# Reading a nanobody interface, substitution by substitution

How can one protein surface satisfy greasy side chains, exposed backbone and positive charges at once? That is the problem posed by this site on a pancreatic secretory trypsin inhibitor-like protein from Archosauria. Its leucines and phenylalanines invite burial, while the polar groups among them need partners to replace the water that a binder displaces.

The target sequence: MKATVLFLLLSLALCCYQGNAETGGAAGRGTEATCGNYNLRKGCTKIFDPICGTDNLLYGNECLLCFQNLQRNTNVRIKNRGMC

The starting binder, a nanobody (VHH): QVQLVESGGGLVQPGGSLRLSCAASGFTVSENTMNWYRQVPGQGLEWVTSIFVDDITFYADSVKGRFTVSRDNPKSTVSLQMNSLKPEDTGVYYCMANVQGEGRGSHWGQGTQVTVSS

Co-folded model of the target and the binder:
């Protein structure tokens, strides 16, 4: 239950109000990927630098997670860097 | 139970072709992203290509134009057509699926060896 009313609460008594992506709907749901660093129309590197997404699935690197989000209009975030 | 089984690897001369196949069971291939990775001797694991639910394909630069990934949903298979093969394509090729729902997780096959050598 929550309402940040007060804080208009909502947000994030733990983290305060943040209209940013960090807690857009779920506190503690990982870290936003930095997708502006990639030119997804040109492709992704082959380098295996794994990311475990907040969907608990493995992405071979951050670029691939970014491409998945773009293609599927989803918002999978980084749960941890490394394997799941 | 999710299972991925690769086949079609072998020895081929530079410039040759091979077609790899990945037989999938325990999940619906058409509803999941399917991937190929390869383990290159001395260099570790590399992403090769992905085919998404809407059949959009994505390739690493080193294979673009030479490799083609495809999917046969009724047969629950994913294929990798490899043309103009080079010695640097030598490695163990793994099929990988990120599965939603029952069997959720990232699943890997056991791999198939591709050797490109004269």
């Amino acid at each position: 239950m929550k309402a940040t009313v007060l804080f208009l609460l909502l947000s994030l008594a733990l983290c305060c109000y943040q209209g940013n992506a960090e807690t857009g709907g779920a506190a503690g749901r990982g870290t936003e990927a930095t997708c502006g660093n990639y030119n997804l129309r040109k492709g992704c590197t082959k380098i295996f630098d794994p990311i475990c997404g907040t969907d608990n699935l493995l992405y071979g690197n951050e670029c691939l997670l970014c491409f998945q989000n773009l293609q599927r209009n989803t918002n999978v975030r980084i749960k941890n860097r490394g394997m799941c | 139970q999710v299972q991925l089984v690769e086949s079609g690897g072998g020895l081929v001369q530079p410039g040759g072709s091979l077609r790899l196949s990945c037989a999938a069971s325990g999940f619906t291939v058409s509803e999941n992203t399917m991937n190929w990775y390869r383990q290159v001797p001395g260099q570790g694991l590399e992403w090769v290509t992905s085919i998404f639910v809407d059949d959009i394909t994505f390739y690493a630069d080193s294979v673009k134009g030479r490799f083609t990934v495809s999917r046969d949903n009724p047969k629950s298979t994913v294929s990798l057509q490899m043309n103009s093969l080079k010695p640097e394509d030598t490695g163990v090729y793994y099929c990988m699926a990120n599965v939603q729902g029952e069997g959720r997780g990232s699943h890997w096959g056991q791999g198939t060896q591709v050797t490109v050598s004269s």

Numbering runs sequentially along each chain, without an antibody scheme. Every structure and binding outcome here is computed, and none is measured.

At the start, the binder's framework meets target K46 and F48. Its CDR2 loop faces the target helix bearing F67 and Q68, and CDR3 lies along the strand bearing L57 and L58. Each trial alters the incumbent, the best design so far, and is compared with it.

## 1. What does T33R do in CDR1?

Predicted binding is far weaker. Binder T33 only grazes target Q68, and with arginine the model finds no reliable arrangement of the complex. A long, positive side chain may be hard to fit beside a helix that carries its own arginine, R72.

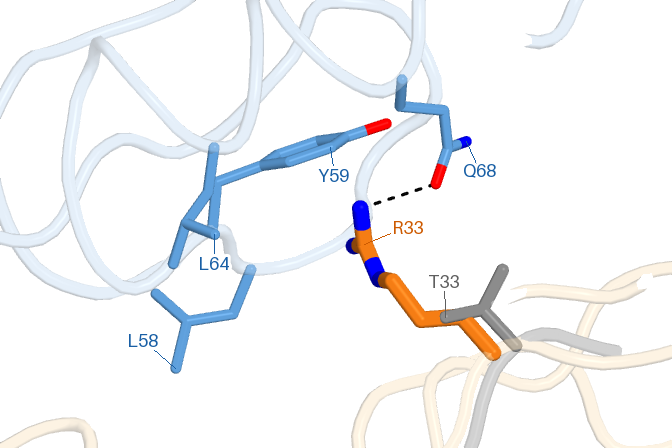
T33R near target L58, Y59, L64 and Q68, with the old side chain gray, the new one orange and target residues blue. Each close-up shows one of several predicted models, with close polar atoms joined by dashes; the text counts only contacts that most of the models share.

## 2. How does S106W fare in CDR3?

It comes out far behind in the prediction. Binder S106 hydrogen-bonds to the backbone of target L58, whereas the variant has no dependable placement. Tryptophan removes the hydroxyl and probably crowds the strand.

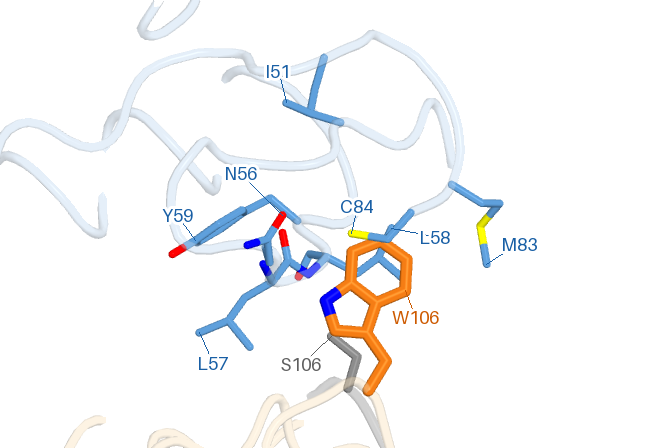
S106W, overlaid on the earlier pose, near target N56, L57, L58 and Y59.

## 3. What comes of pairing V53I in CDR2 with S106A?

The pair is predicted to diminish binding sharply, and the docking becomes uncertain. Isoleucine enlarges a residue that just brushes target R72, while alanine cannot make serine's bond to target L58. That missing bond is a plausible cause, though the effects are not separated.

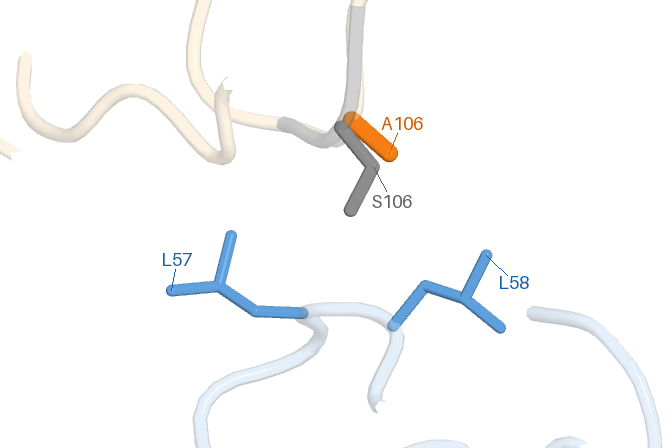
S106A, overlaid on the earlier pose, beside target L57 and L58.

## 4. What is the effect of I56T in CDR2?

This variant is predicted to bind more weakly. Binder I56 lightly touches target F67 and Q71, but threonine keeps no consistent contact, and binder F58 also loses its packing against target C44. The isoleucine may help seat the surrounding loop.

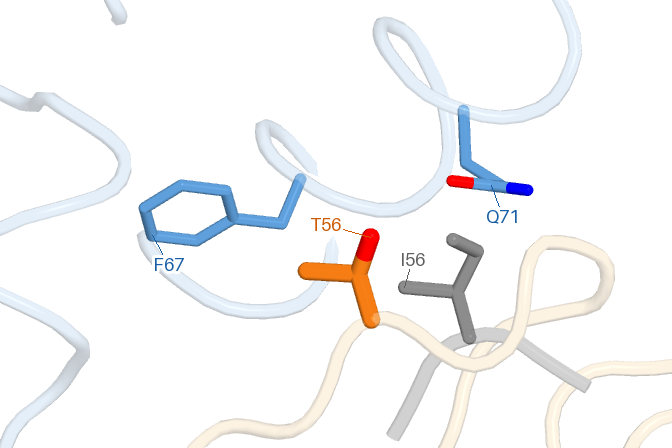
I56T beside target F67 and Q71.

## 5. How do F58Y in CDR2 and S106N work together?

They are predicted to be very harmful. Binder F58 rests against target G43, C44 and F67, and tyrosine adds a hydroxyl there. Asparagine can hydrogen-bond, but its geometry differs from that of the serine engaging target L58. Either could explain why no credible complex emerges.

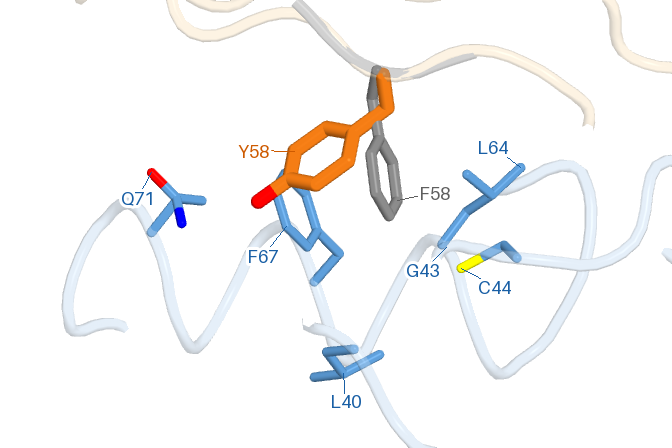
F58Y, overlaid on the earlier pose, near target G43, C44, L64 and F67.

## 6. What happens with F52P/F58P in CDR2?

The design falls far behind in the prediction. Both binder rings pack against target F67, with F52 also covering Q68, and the variant cannot be placed confidently. The prolines remove aromatic surface and backbone hydrogen-bond donors, so they may distort the loop as well.

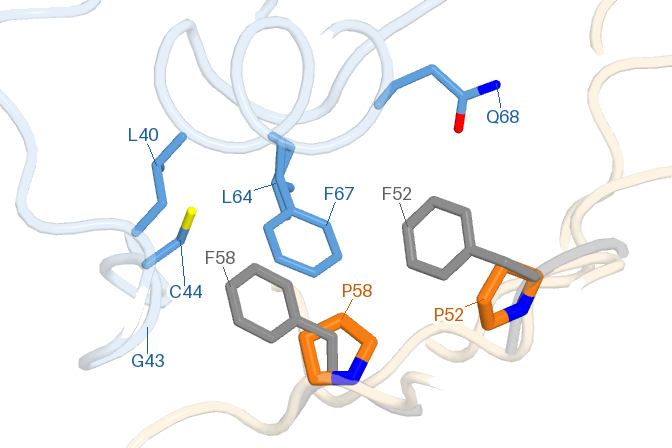
F52P/F58P, overlaid on the earlier pose, near target C44, L64, F67 and Q68.

## 7. What does F58A do?

Predicted binding is stronger, and F58A joins the incumbent. Alanine gives up the packing against target G43 and C44 but still meets F67, while binder W47 gains contact with target T45. Removing the ring may let the surfaces settle together more comfortably.

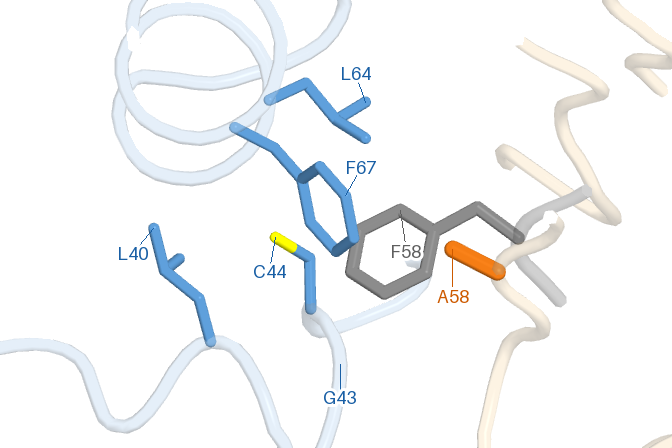
F58A near target G43, C44, L64 and F67.

## 8. What about I56N?

It is predicted to bind much more weakly, with no trustworthy pose. Binder I56 has no consistent target contact in this incumbent, so contacts do not explain the result. Together with threonine in trial 4, it suggests that this position prefers a hydrophobic residue.

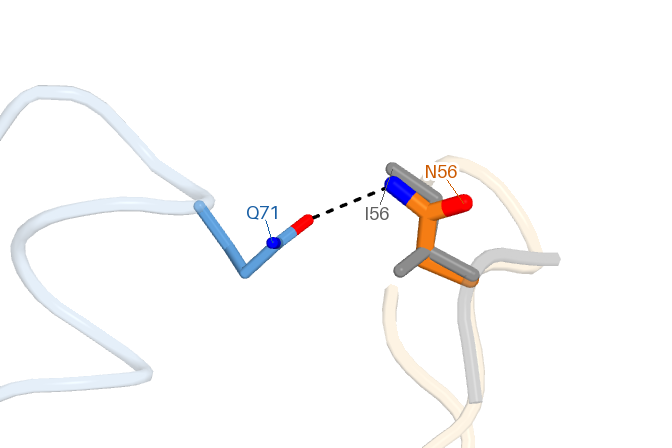
I56N beside target Q71.

## 9. How does E31Q/N32Y/F52T/M96A, spanning the three CDRs, fare?

Predicted binding drops steeply, and the binder's placement is unresolved. In the incumbent, E31 has a backbone hydrogen bond to target R72, which N32 skims. Binder F52 packs against target F67 and Q71, and M96 against target L58. Shrinking those hydrophobic side chains could be costly, but no single substitution can be blamed.

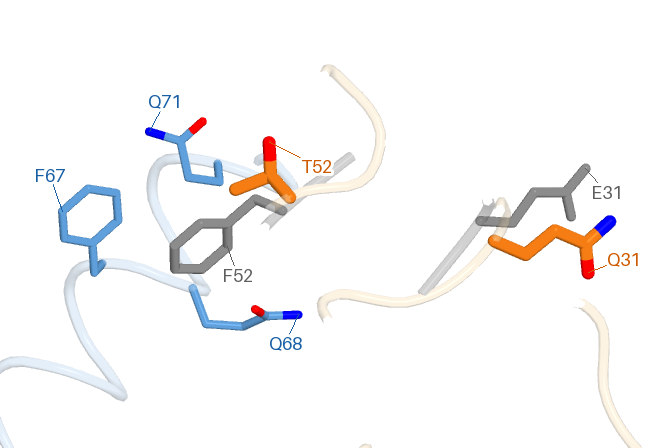
F52T and E31Q, overlaid on the earlier pose, with target F67, Q68 and Q71.

## 10. What does T33L change?

The substitution is predicted to be strongly harmful. In this incumbent, binder T33 hydrogen-bonds to target Q68. Leucine packs against that glutamine but offers its amide no polar partner. As with arginine, the position seems to suit a compact hydroxyl-bearing residue better than a larger one.

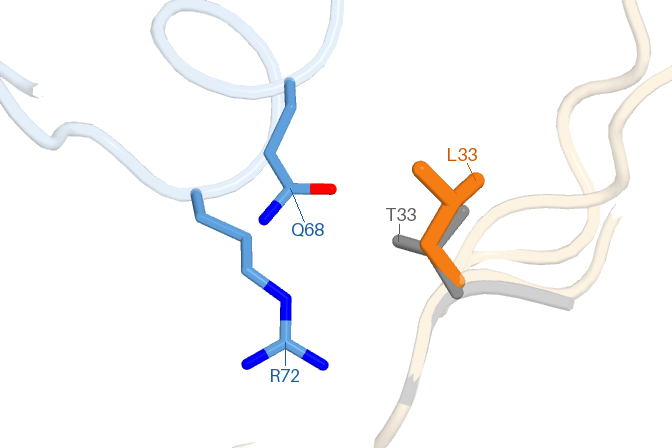
T33L beside target Q68 and R72.

## 11. What follows from T33S/M96L?

The pair lands far behind in the prediction and yields no convincing complex. Serine keeps a hydroxyl that could reach target Q68 but lacks threonine's methyl. Leucine remains hydrophobic but is more branched than the methionine lying against target L58. Exact shape may matter at either position.

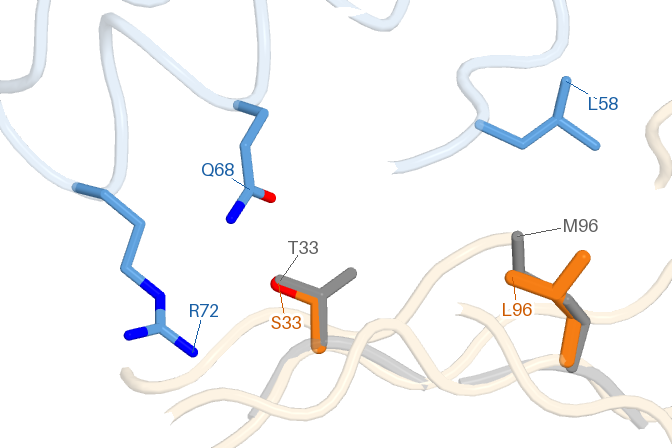
T33S/M96L, overlaid on the earlier pose, with target L58, Q68 and R72.

## 12. What does E31G in CDR1 do alongside G103R in CDR3?

Together they are predicted to boost binding, and both enter the incumbent. The backbone bond from binder position 31 to target R72 disappears, and R103 only grazes target N56. Binder F52 shifts from target Q71 to Q68, while W47 loses target T45. These exchanges neither explain the gain nor show which substitution supplies it.

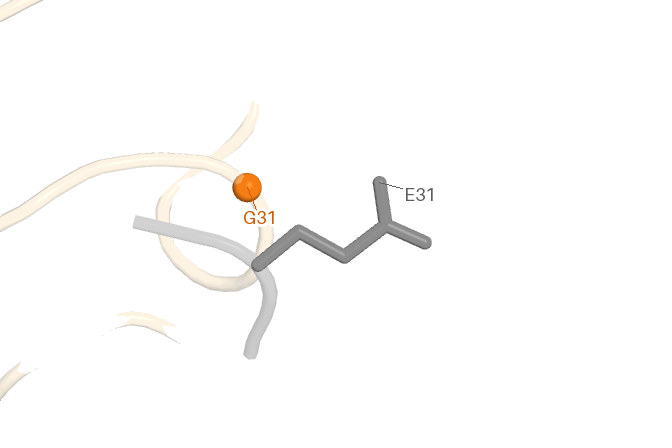
E31G, with no target residue close enough to draw.

## 13. What is the effect of M34Q in CDR1?

It is predicted to be harmless, with no clear advantage, so the incumbent stands. Neither methionine nor the more polar glutamine makes lasting contact with the target.

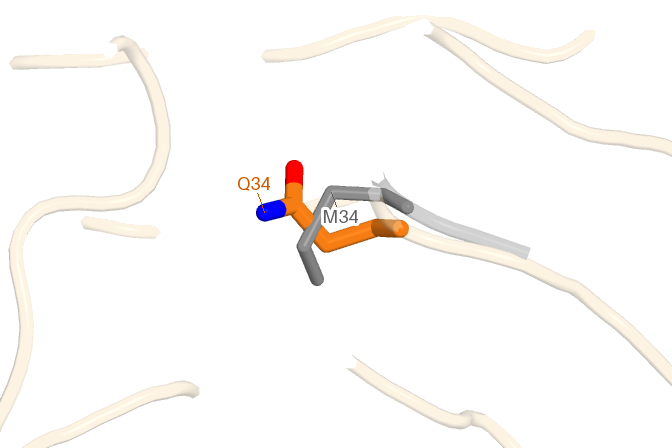
M34Q, with no target residue close enough to draw.

## 14. How about Y59S in CDR2?

Predicted binding is essentially unchanged, and the incumbent keeps its tyrosine. Binder Y59 merely brushes target C44. Serine loses that touch, which apparently contributes little.

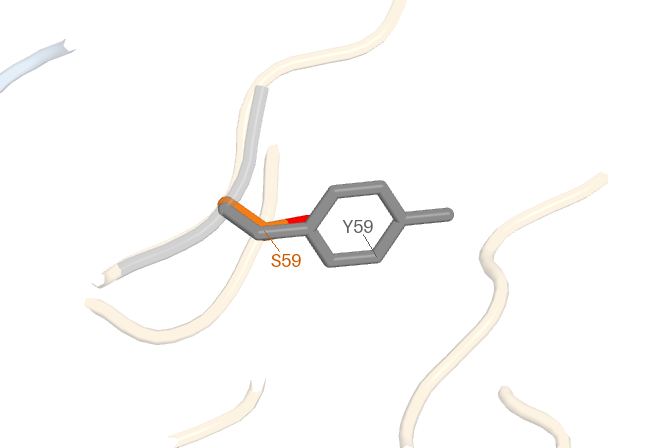
Y59S, with no target residue close enough to draw.

## 15. What comes of M34Q/F52Y/V53P/Q100R, across the three CDRs?

This design is predicted to bind more tightly and becomes the incumbent. Binder Y52 preserves aromatic packing against target F67 and Q68, and P53 packs against target R72 as valine does, perhaps stiffening the loop. Q34 stays clear of the target. Binder Q100 skims target D55, L57, Q68 and R72, whereas R100 brushes only L57. M34Q alone is neutral in trial 13, which points toward the other substitutions without singling one out.

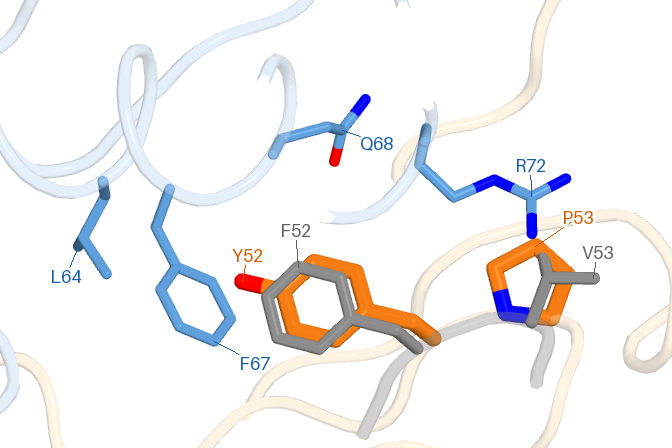
F52Y and V53P with target L64, F67, Q68 and R72.

## 16. How does Y52H/D54Y/M96Y/G105S, in CDR2 and CDR3, turn out?

Predicted binding is much weaker, and no firm pose is found. Histidine offers less ring surface to target F67 and Q68, and D54Y removes the charge for a salt bridge with target R72. M96Y adds bulk beside target L58, while G105S may disturb a backbone-to-backbone bond with target N56. Any of these could contribute.

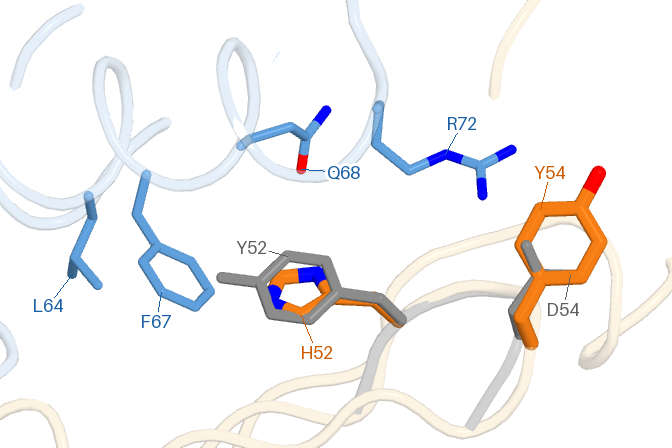
Y52H and D54Y, overlaid on the earlier pose, with target L64, F67, Q68 and R72.

## 17. What does S106P do?

It is predicted to diminish binding greatly, leaving the docking uncertain. Proline lacks the hydroxyl that engages the backbone of target L58, and it constrains the loop. Every replacement tried here, alone or in company, is consistent with a need for serine's small size and hydrogen bond.

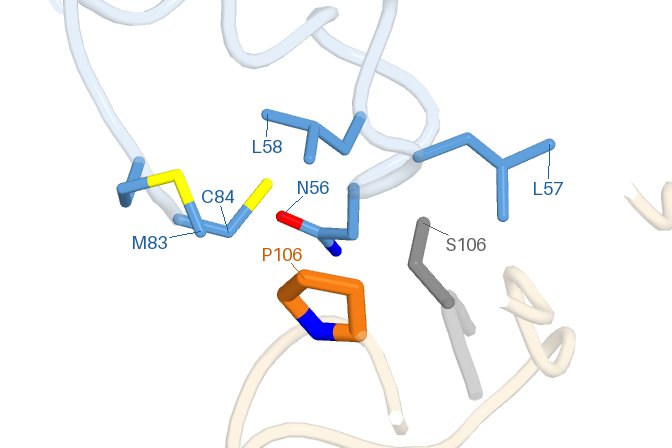
S106P beside target N56, L57 and L58.

## What does this target want from a binder?

The best design is the incumbent from trial 15, carrying E31G/M34Q/F52Y/V53P/F58A/Q100R/G103R. It comes out far ahead of the start in the prediction, with a confidently modelled interface.

Its sequence: QVQLVESGGGLVQPGGSLRLSCAASGFTVSGNTQNWYRQVPGQGLEWVTSIYPDDITAYADSVKGRFTVSRDNPKSTVSLQMNSLKPEDTGVYYCMANVRGERRGSHWGQGTQVTVSS

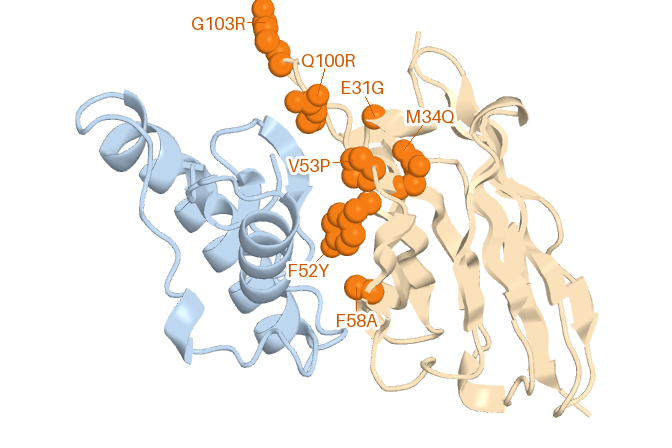
The final complex, with the target pale blue, the binder pale orange and side chains that differ from the start as orange spheres.

Along the target strand, the predictions favor hydrogen bonds surrounded by hydrophobic cover. Binder S106 and N98 bond to the backbone of L58, binder G105 pairs with target N56, and binder M96 and W108 pack against the L58 side chain.

Against the target helix, they favor a phenylalanine or tyrosine at binder position 52 for F67 and Q68, with a small alanine at 58. Binder I56 packs against target Q71, while binder P53 and the acidic D54 meet target R72. Threonine remains the preferred residue at binder position 33.

The framework supplies the rest, although its main contacts are never varied. Binder Y37 and L45 cover target F48, binder E46 forms a salt bridge with target K46, and binder W47 packs against target C44, K46 and L64.

The predictions argue against replacing binder S106, enlarging T33 or making I56 polar. Designs that change M96 also fare poorly, though always with other substitutions present. Overall, the models favor precise fit and satisfied polar groups over extra bulk.